Target, a bacterial MEKHLA domain-containing protein: MEPWLQPLAVQQARRICASFQQWTGRSLLPHPAEDDLGLAQQLFHWSQPVLSHGCETDPVLNYGNHAALTLWELSWPELVQLPSRLTAEPMAQEERARLLAAAARQGYANNYSGVRISRSGRRFRIENAWIWTVLDETGNPIGQAATFNQWQFL

Starting minibinder and first template: MVKLNKKRKEALKGLSPKVVKAVKQAIQYLKNFFGLDDEELKEIKLIFEEKDGKEYLIIKAKIDGYLIIQKFEIINDKLKQIEYKIIKQ

This is the structural model for those sequences.
Amino acid sequence: MEPWLQPLAVQQARRICASFQQWTGRSLLPHPAEDDLGLAQQLFHWSQPVLSHGCETDPVLNYGNHAALTLWELSWPELVQLPSRLTAEPMAQEERARLLAAAARQGYANNYSGVRISRSGRRFRIENAWIWTVLDETGNPIGQAATFNQWQFL
Amino acid sequence: MVKLNKKRKEALKGLSPKVVKAVKQAIQYLKNFFGLDDEELKEIKLIFEEKDGKEYLIIKAKIDGYLIIQKFEIINDKLKQIEYKIIKQ
């Protein structure tokens, strides 16, 4: 069975999409399927990278769609064991200021940019990124998700 | 791993080594994510609270005129994040 179709991954795909809608008032996917399995397939195969991690004190990635797996050069088993802190460089101060202002104003960030690091050490700058809190079905925070539509290798 | 200063060590006195490790991880996460400098790290405050039989640890960081507040419930020597706020000061 494909790892992104296992029950926990299907549940996470729903939570990622539902949380995005709740925070932003926008649909993450253009034409989301109503059923959970259909949604999970759409998200996994969507052309925009999507990742999420948990809310433990050293957060570990727990979802990455095909575009994200390809960009970070990770298999699903590798991704779900990887601390998120190993995937990115610290924010530049100007990027930090924009993120803090957006999060304080609206509860999520958009138009974020930053430098990410793939498994082999390739650095790339992501652009036009969204960052939001993943909520469970009762509205409790369980992690953070991100998506972006532009990147440039450095 | 981020090192605890004297004030932060005192706030954690009497807590288990697992909880202390988790706090260091949480501070390291903030450092890595926001790119905190040494002065910003020194300004991080730890607050221990007990309310209604539950134990909480609160991390407050001042960054660029904002206050970042992370609240964790301490459950079985683990920290569960229950609140994350960013407030303009």

All structures and binding changes described here were predicted computationally, not measured in the lab.

## Design 1

The binder substitutions Y29->N, E40->W and Y66->F gave a large predicted loss of affinity. In the template, Y29 lay against target P59, E40 formed a salt bridge with target R96, and Y66 covered target L100, A101 and A104. The variant could not be placed reliably on the target, and no single substitution could be blamed.

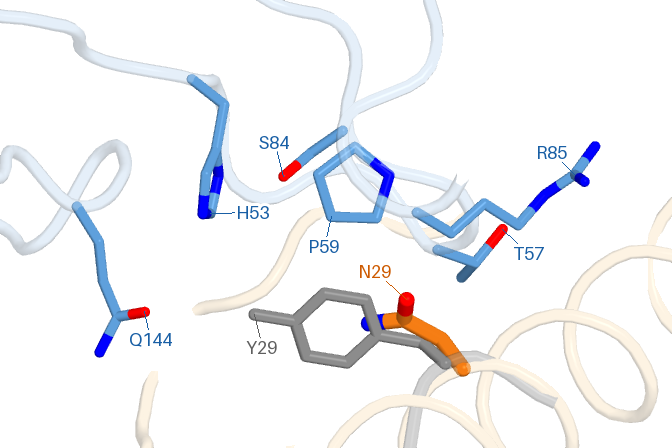
Y29->N, with the old side chain in gray, the new one in orange, and target residues including P59, R85 and Q144 in blue. Here and below, any dashes link polar atoms that lie close in one sampled model; the discussion ignores those that don't recur across predictions.

## Design 2

With G35->L, in a binder loop, predicted affinity was much lower. G35 had only grazed target P90 and R96, and the variant had no dependable binding geometry. The loop may need glycine's backbone freedom, or may lack room for leucine.

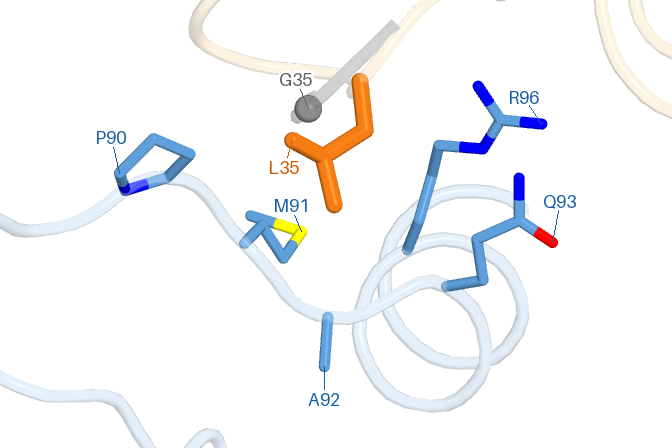
G35->L near target P90, M91 and R96.

## Design 3

Combining A26->V, F34->M and L79->V was expected to make a far weaker binder. Binder A26 and L79 had both touched target T57, while F34 rested on target R96 and L100 and hydrogen-bonded to R96 through the backbone. Losing the aromatic ring was a plausible cause, but the new contacts were uncertain and either valine could have contributed.

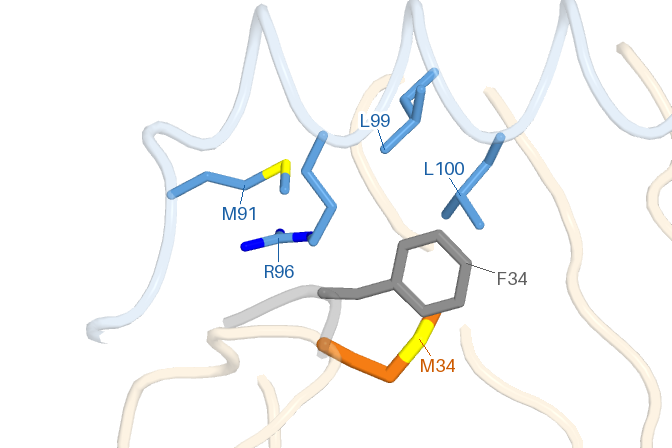
F34->M beside target M91, R96, L99 and L100.

## Design 4

L79->Y, in the binder's fourth strand, brought a predicted gain, and this design became the template. Like the leucine, the tyrosine sat against target T57. The new contacts appeared elsewhere: binder Y29 hydrogen-bonded to target Q144, and binder N32 and K80 met target R85 and C55, respectively. The larger ring may have settled the binder into a closer fit.

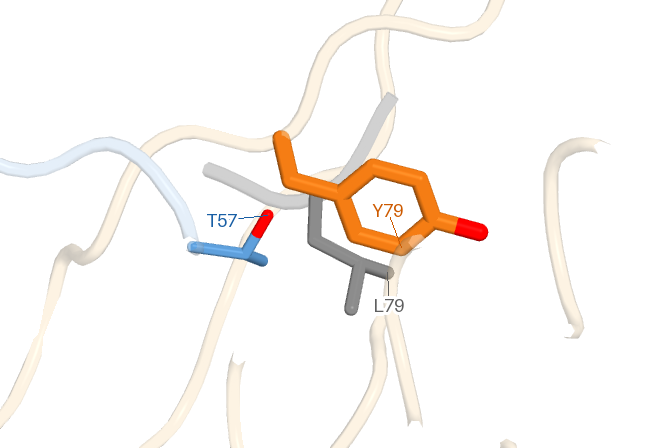
L79->Y next to target T57.

## Design 5

On the new template, F34->N made predicted affinity much lower. The phenylalanine, in the second helix, had leaned on target R96 and L100. No trustworthy complex emerged with asparagine, whose small polar amide was probably a poor match for leucine and the aliphatic stem of arginine.

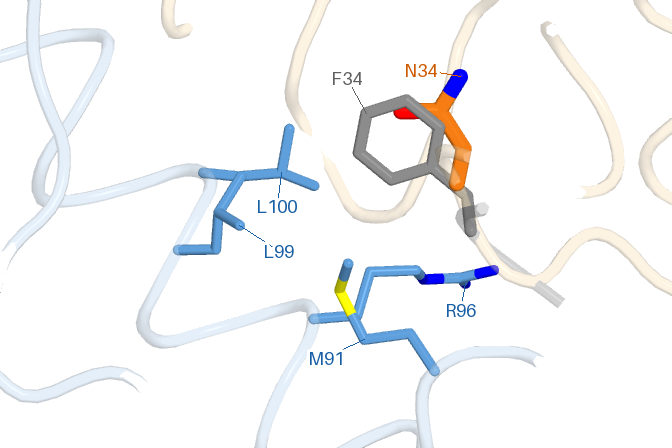
F34->N laid onto the template's pose, with target M91, R96, L99 and L100.

## Design 6

A26->Y, G35->E and I86->Y together produced a large predicted loss. Binder A26 had contacted target T57, G35 had skimmed target P90, M91 and R96, and I86 had fitted against target L100, A103 and A104. Every replacement added bulk, so crowding was possible, though there was no reliable structure in which to locate it.

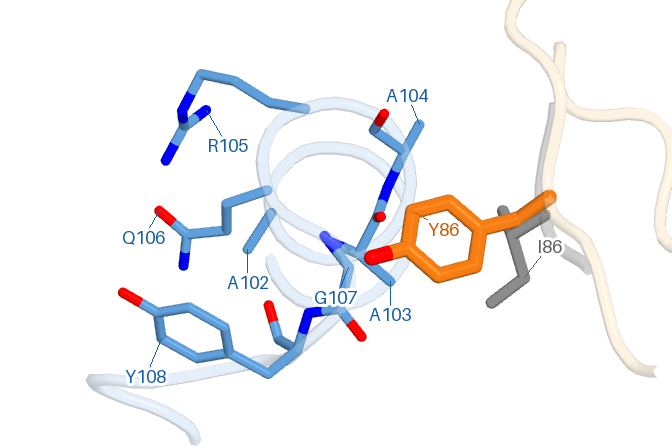
I86->Y overlaid on the template's pose, near target A103, A104 and Y108.

## Design 7

Predicted affinity fell sharply with I63->W, D64->E and Y79->M. In the template, I63 nestled against target R96 and L100, D64 paired with that arginine and touched that leucine, and Y79 met target T57. Tryptophan may have been too large, and methionine removed the ring gained in design 4, but the variant's placement was too uncertain to separate the effects.

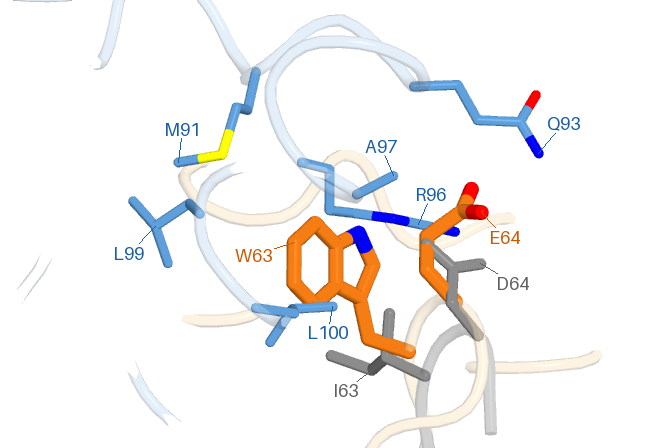
I63->W and D64->E superimposed on the template's pose, with target Q93, R96 and L100.

## Design 8

The loop substitution D64->N was expected to give a much weaker binder. The aspartate had formed a salt bridge with target R96 and contacted target L100. Asparagine has almost the same shape but no charge, which pointed to the salt bridge as the important feature, although the new contacts could not be established.

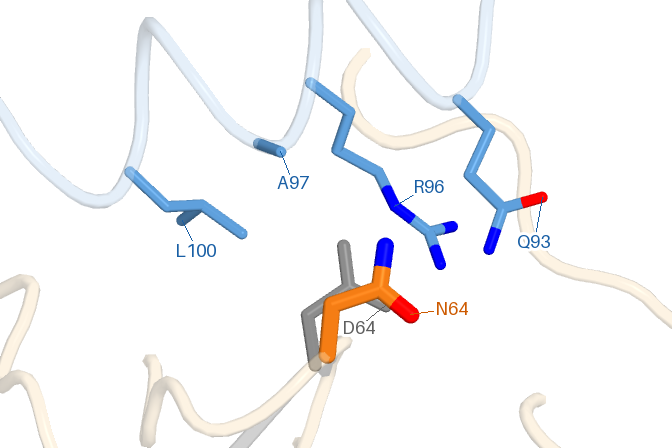
D64->N laid onto the template's pose, beside target Q93, R96, A97 and L100.

## Design 9

F34->Y, E40->Q and D64->E left predicted affinity about the same, and the template was kept. Binder Y34 preserved the phenylalanine's contacts and added target M91. Binder E64 retained the salt bridge with target R96 and traded contact with target L100 for a hydrogen bond to target Q93. Binder Q40 gave up the other salt bridge to R96, while binder G35 gained a backbone hydrogen bond to it. Gains and losses may have cancelled, or keeping a ring at 34 and an acid at 64 may have been enough.

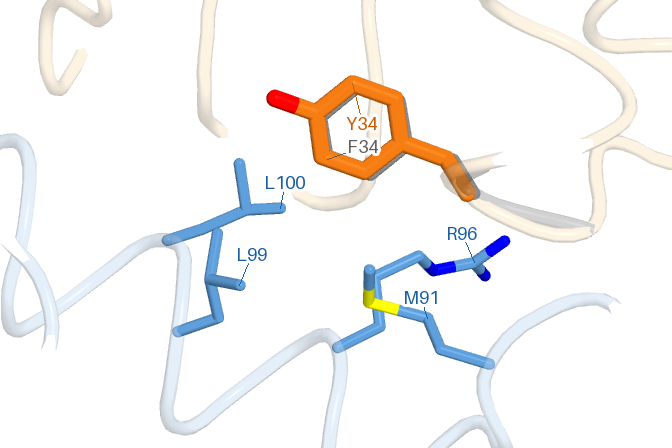
F34->Y among target M91, R96, L99 and L100.

## Design 10

After K80->V in the fourth strand, predicted affinity was essentially unchanged, and the substitution was not carried forward. Valine scarcely reached target C55, where lysine had rested, and binder I86 lost contact with target A103. Neither contact appeared to contribute much.

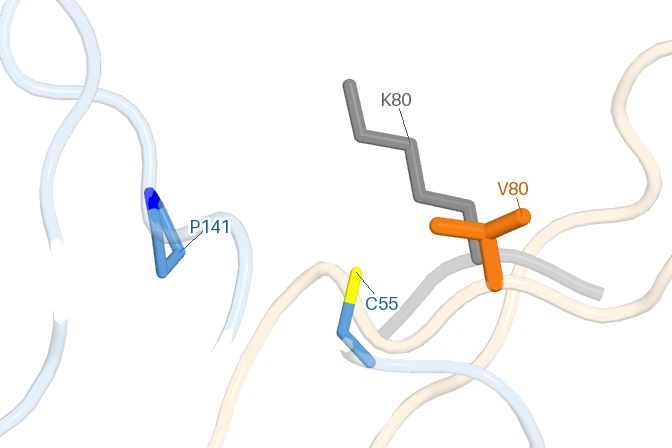
K80->V near target C55 and P141.

## Design 11

Y29->N alone caused a large predicted loss. From the second helix, the tyrosine had lain against target P59 and hydrogen-bonded to target Q144, whereas asparagine only brushed target T57, P59 and R85. It was probably too short to replace either interaction. This substitution might also have sufficed for the loss in design 1, though that used the earlier template.

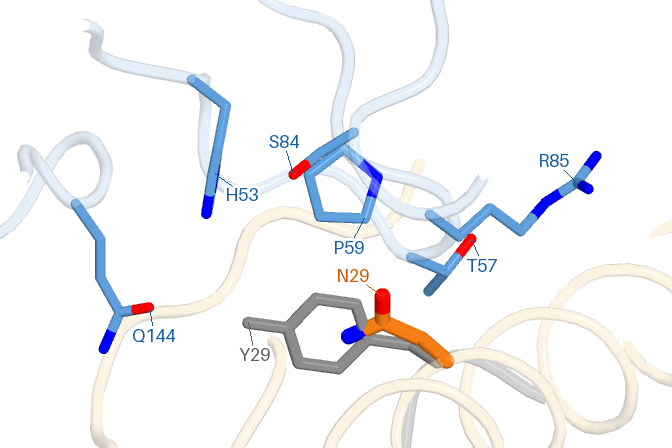
Y29->N with target T57, P59, R85 and Q144.

## Design 12

With A26->F, E40->R and D64->A, the binder was expected to be far weaker. Binder A26 had sat against target T57, and both acids had formed salt bridges with target R96. No convincing bound arrangement was found. Removing both negative charges and adding a positive one near R96 was a likely cause, consistent with design 8, but bulk at position 26 could also have mattered.

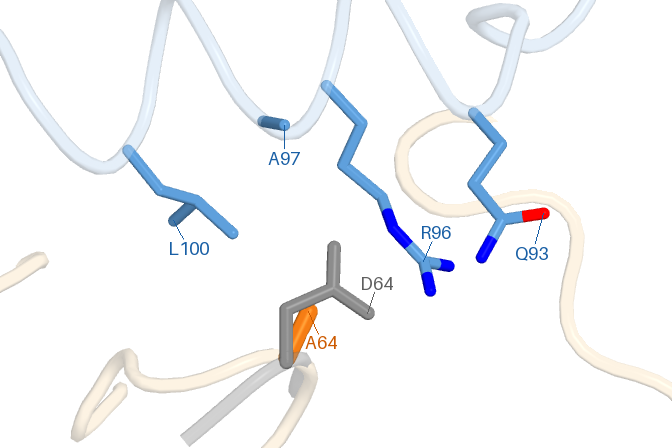
D64->A overlaid on the template's pose, with target Q93, R96 and L100.

## Design 13

Predicted affinity was lower with F33->I, in the second helix. Isoleucine kept the backbone-to-backbone hydrogen bond with target M91 but lost the ring's packing against target M91 and L99. Binder Y29 also lost its hydrogen bond to target Q144, and binder K80 its contact with target C55. Hydrophobicity alone seemed insufficient without the reach of phenylalanine.

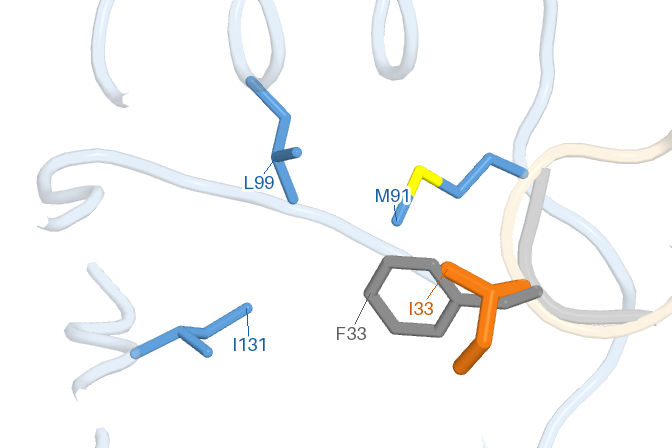
F33->I beside target M91, L99 and I131.

## Design 14

A large predicted loss followed Y84->S in the fourth strand. The tyrosine had pressed against target Q144, and with serine the binder could not be positioned with confidence. The ring may have supplied needed contact surface, supported the binder's own sheet, or both.

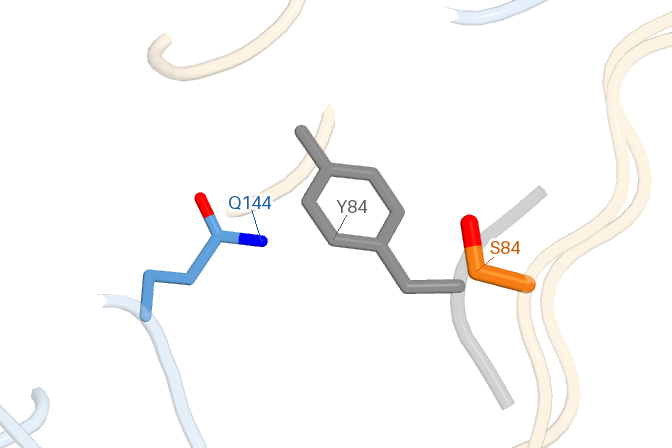
Y84->S next to target Q144.

## Design 15

With N5->S, Q25->E and I47->D, predicted affinity was higher, and all three were kept. Binder positions 5, in a loop, and 47, in the first strand, had no consistent target contact before or after. In the second helix, E25 retained the glutamine's hydrogen bond to target T57 and its packing against target T57 and D58, while bringing a like charge close to D58. These contacts did not explain the gain, and no one substitution could be credited.

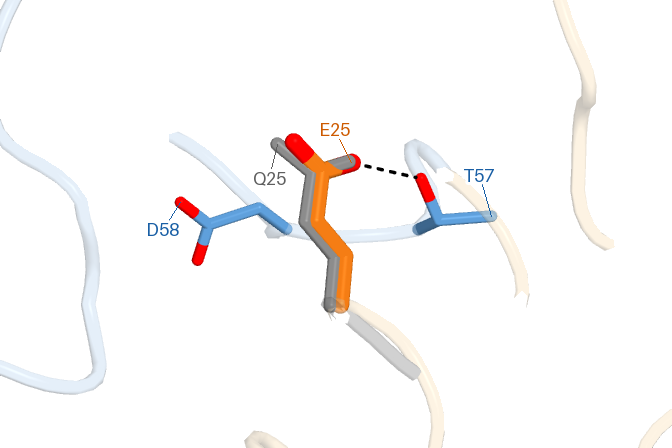
Q25->E beside target T57 and D58.

## What the predictions favored

The best design was design 15, which carried N5->S, Q25->E, I47->D and L79->Y and had much higher predicted affinity than the starting binder.

Final sequence: MVKLSKKRKEALKGLSPKVVKAVKEAIQYLKNFFGLDDEELKEIKLDFEEKDGKEYLIIKAKIDGYLIIQKFEIINDKYKQIEYKIIKQ

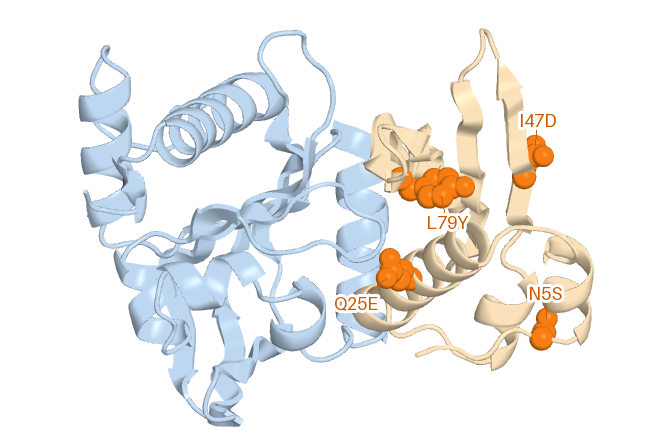
The final complex, with the target in pale blue, the binder in pale orange, and side chains that differ from the start as orange spheres.

Along the target's M91 loop and the helix bearing R96 and L100, the predictions favored aromatic rings at binder positions 33 and 34 and an acid at 64 to pair with R96. Tyrosine at 34, glutamate at 64 and neutral glutamine at 40 were tolerated together. Binder I63, Y66, I68 and I86 gave hydrophobic cover to target L100, though none was varied alone.

Around the target's C55 to P59 loop and Q144, the predictions favored tyrosines at binder positions 29, 79 and 84. Binder E25 hydrogen-bonded to target T57 and the backbone of binder Q81 to that of target C55, while position 80 accepted lysine or valine.

The changes to avoid, on these predictions, were replacing the rings at binder positions 29, 33, 34 or 84 with smaller side chains, neutralizing position 64, and putting leucine in place of G35. Larger residues at 26, 63 and 86 were also suspect, but were only tried alongside other substitutions.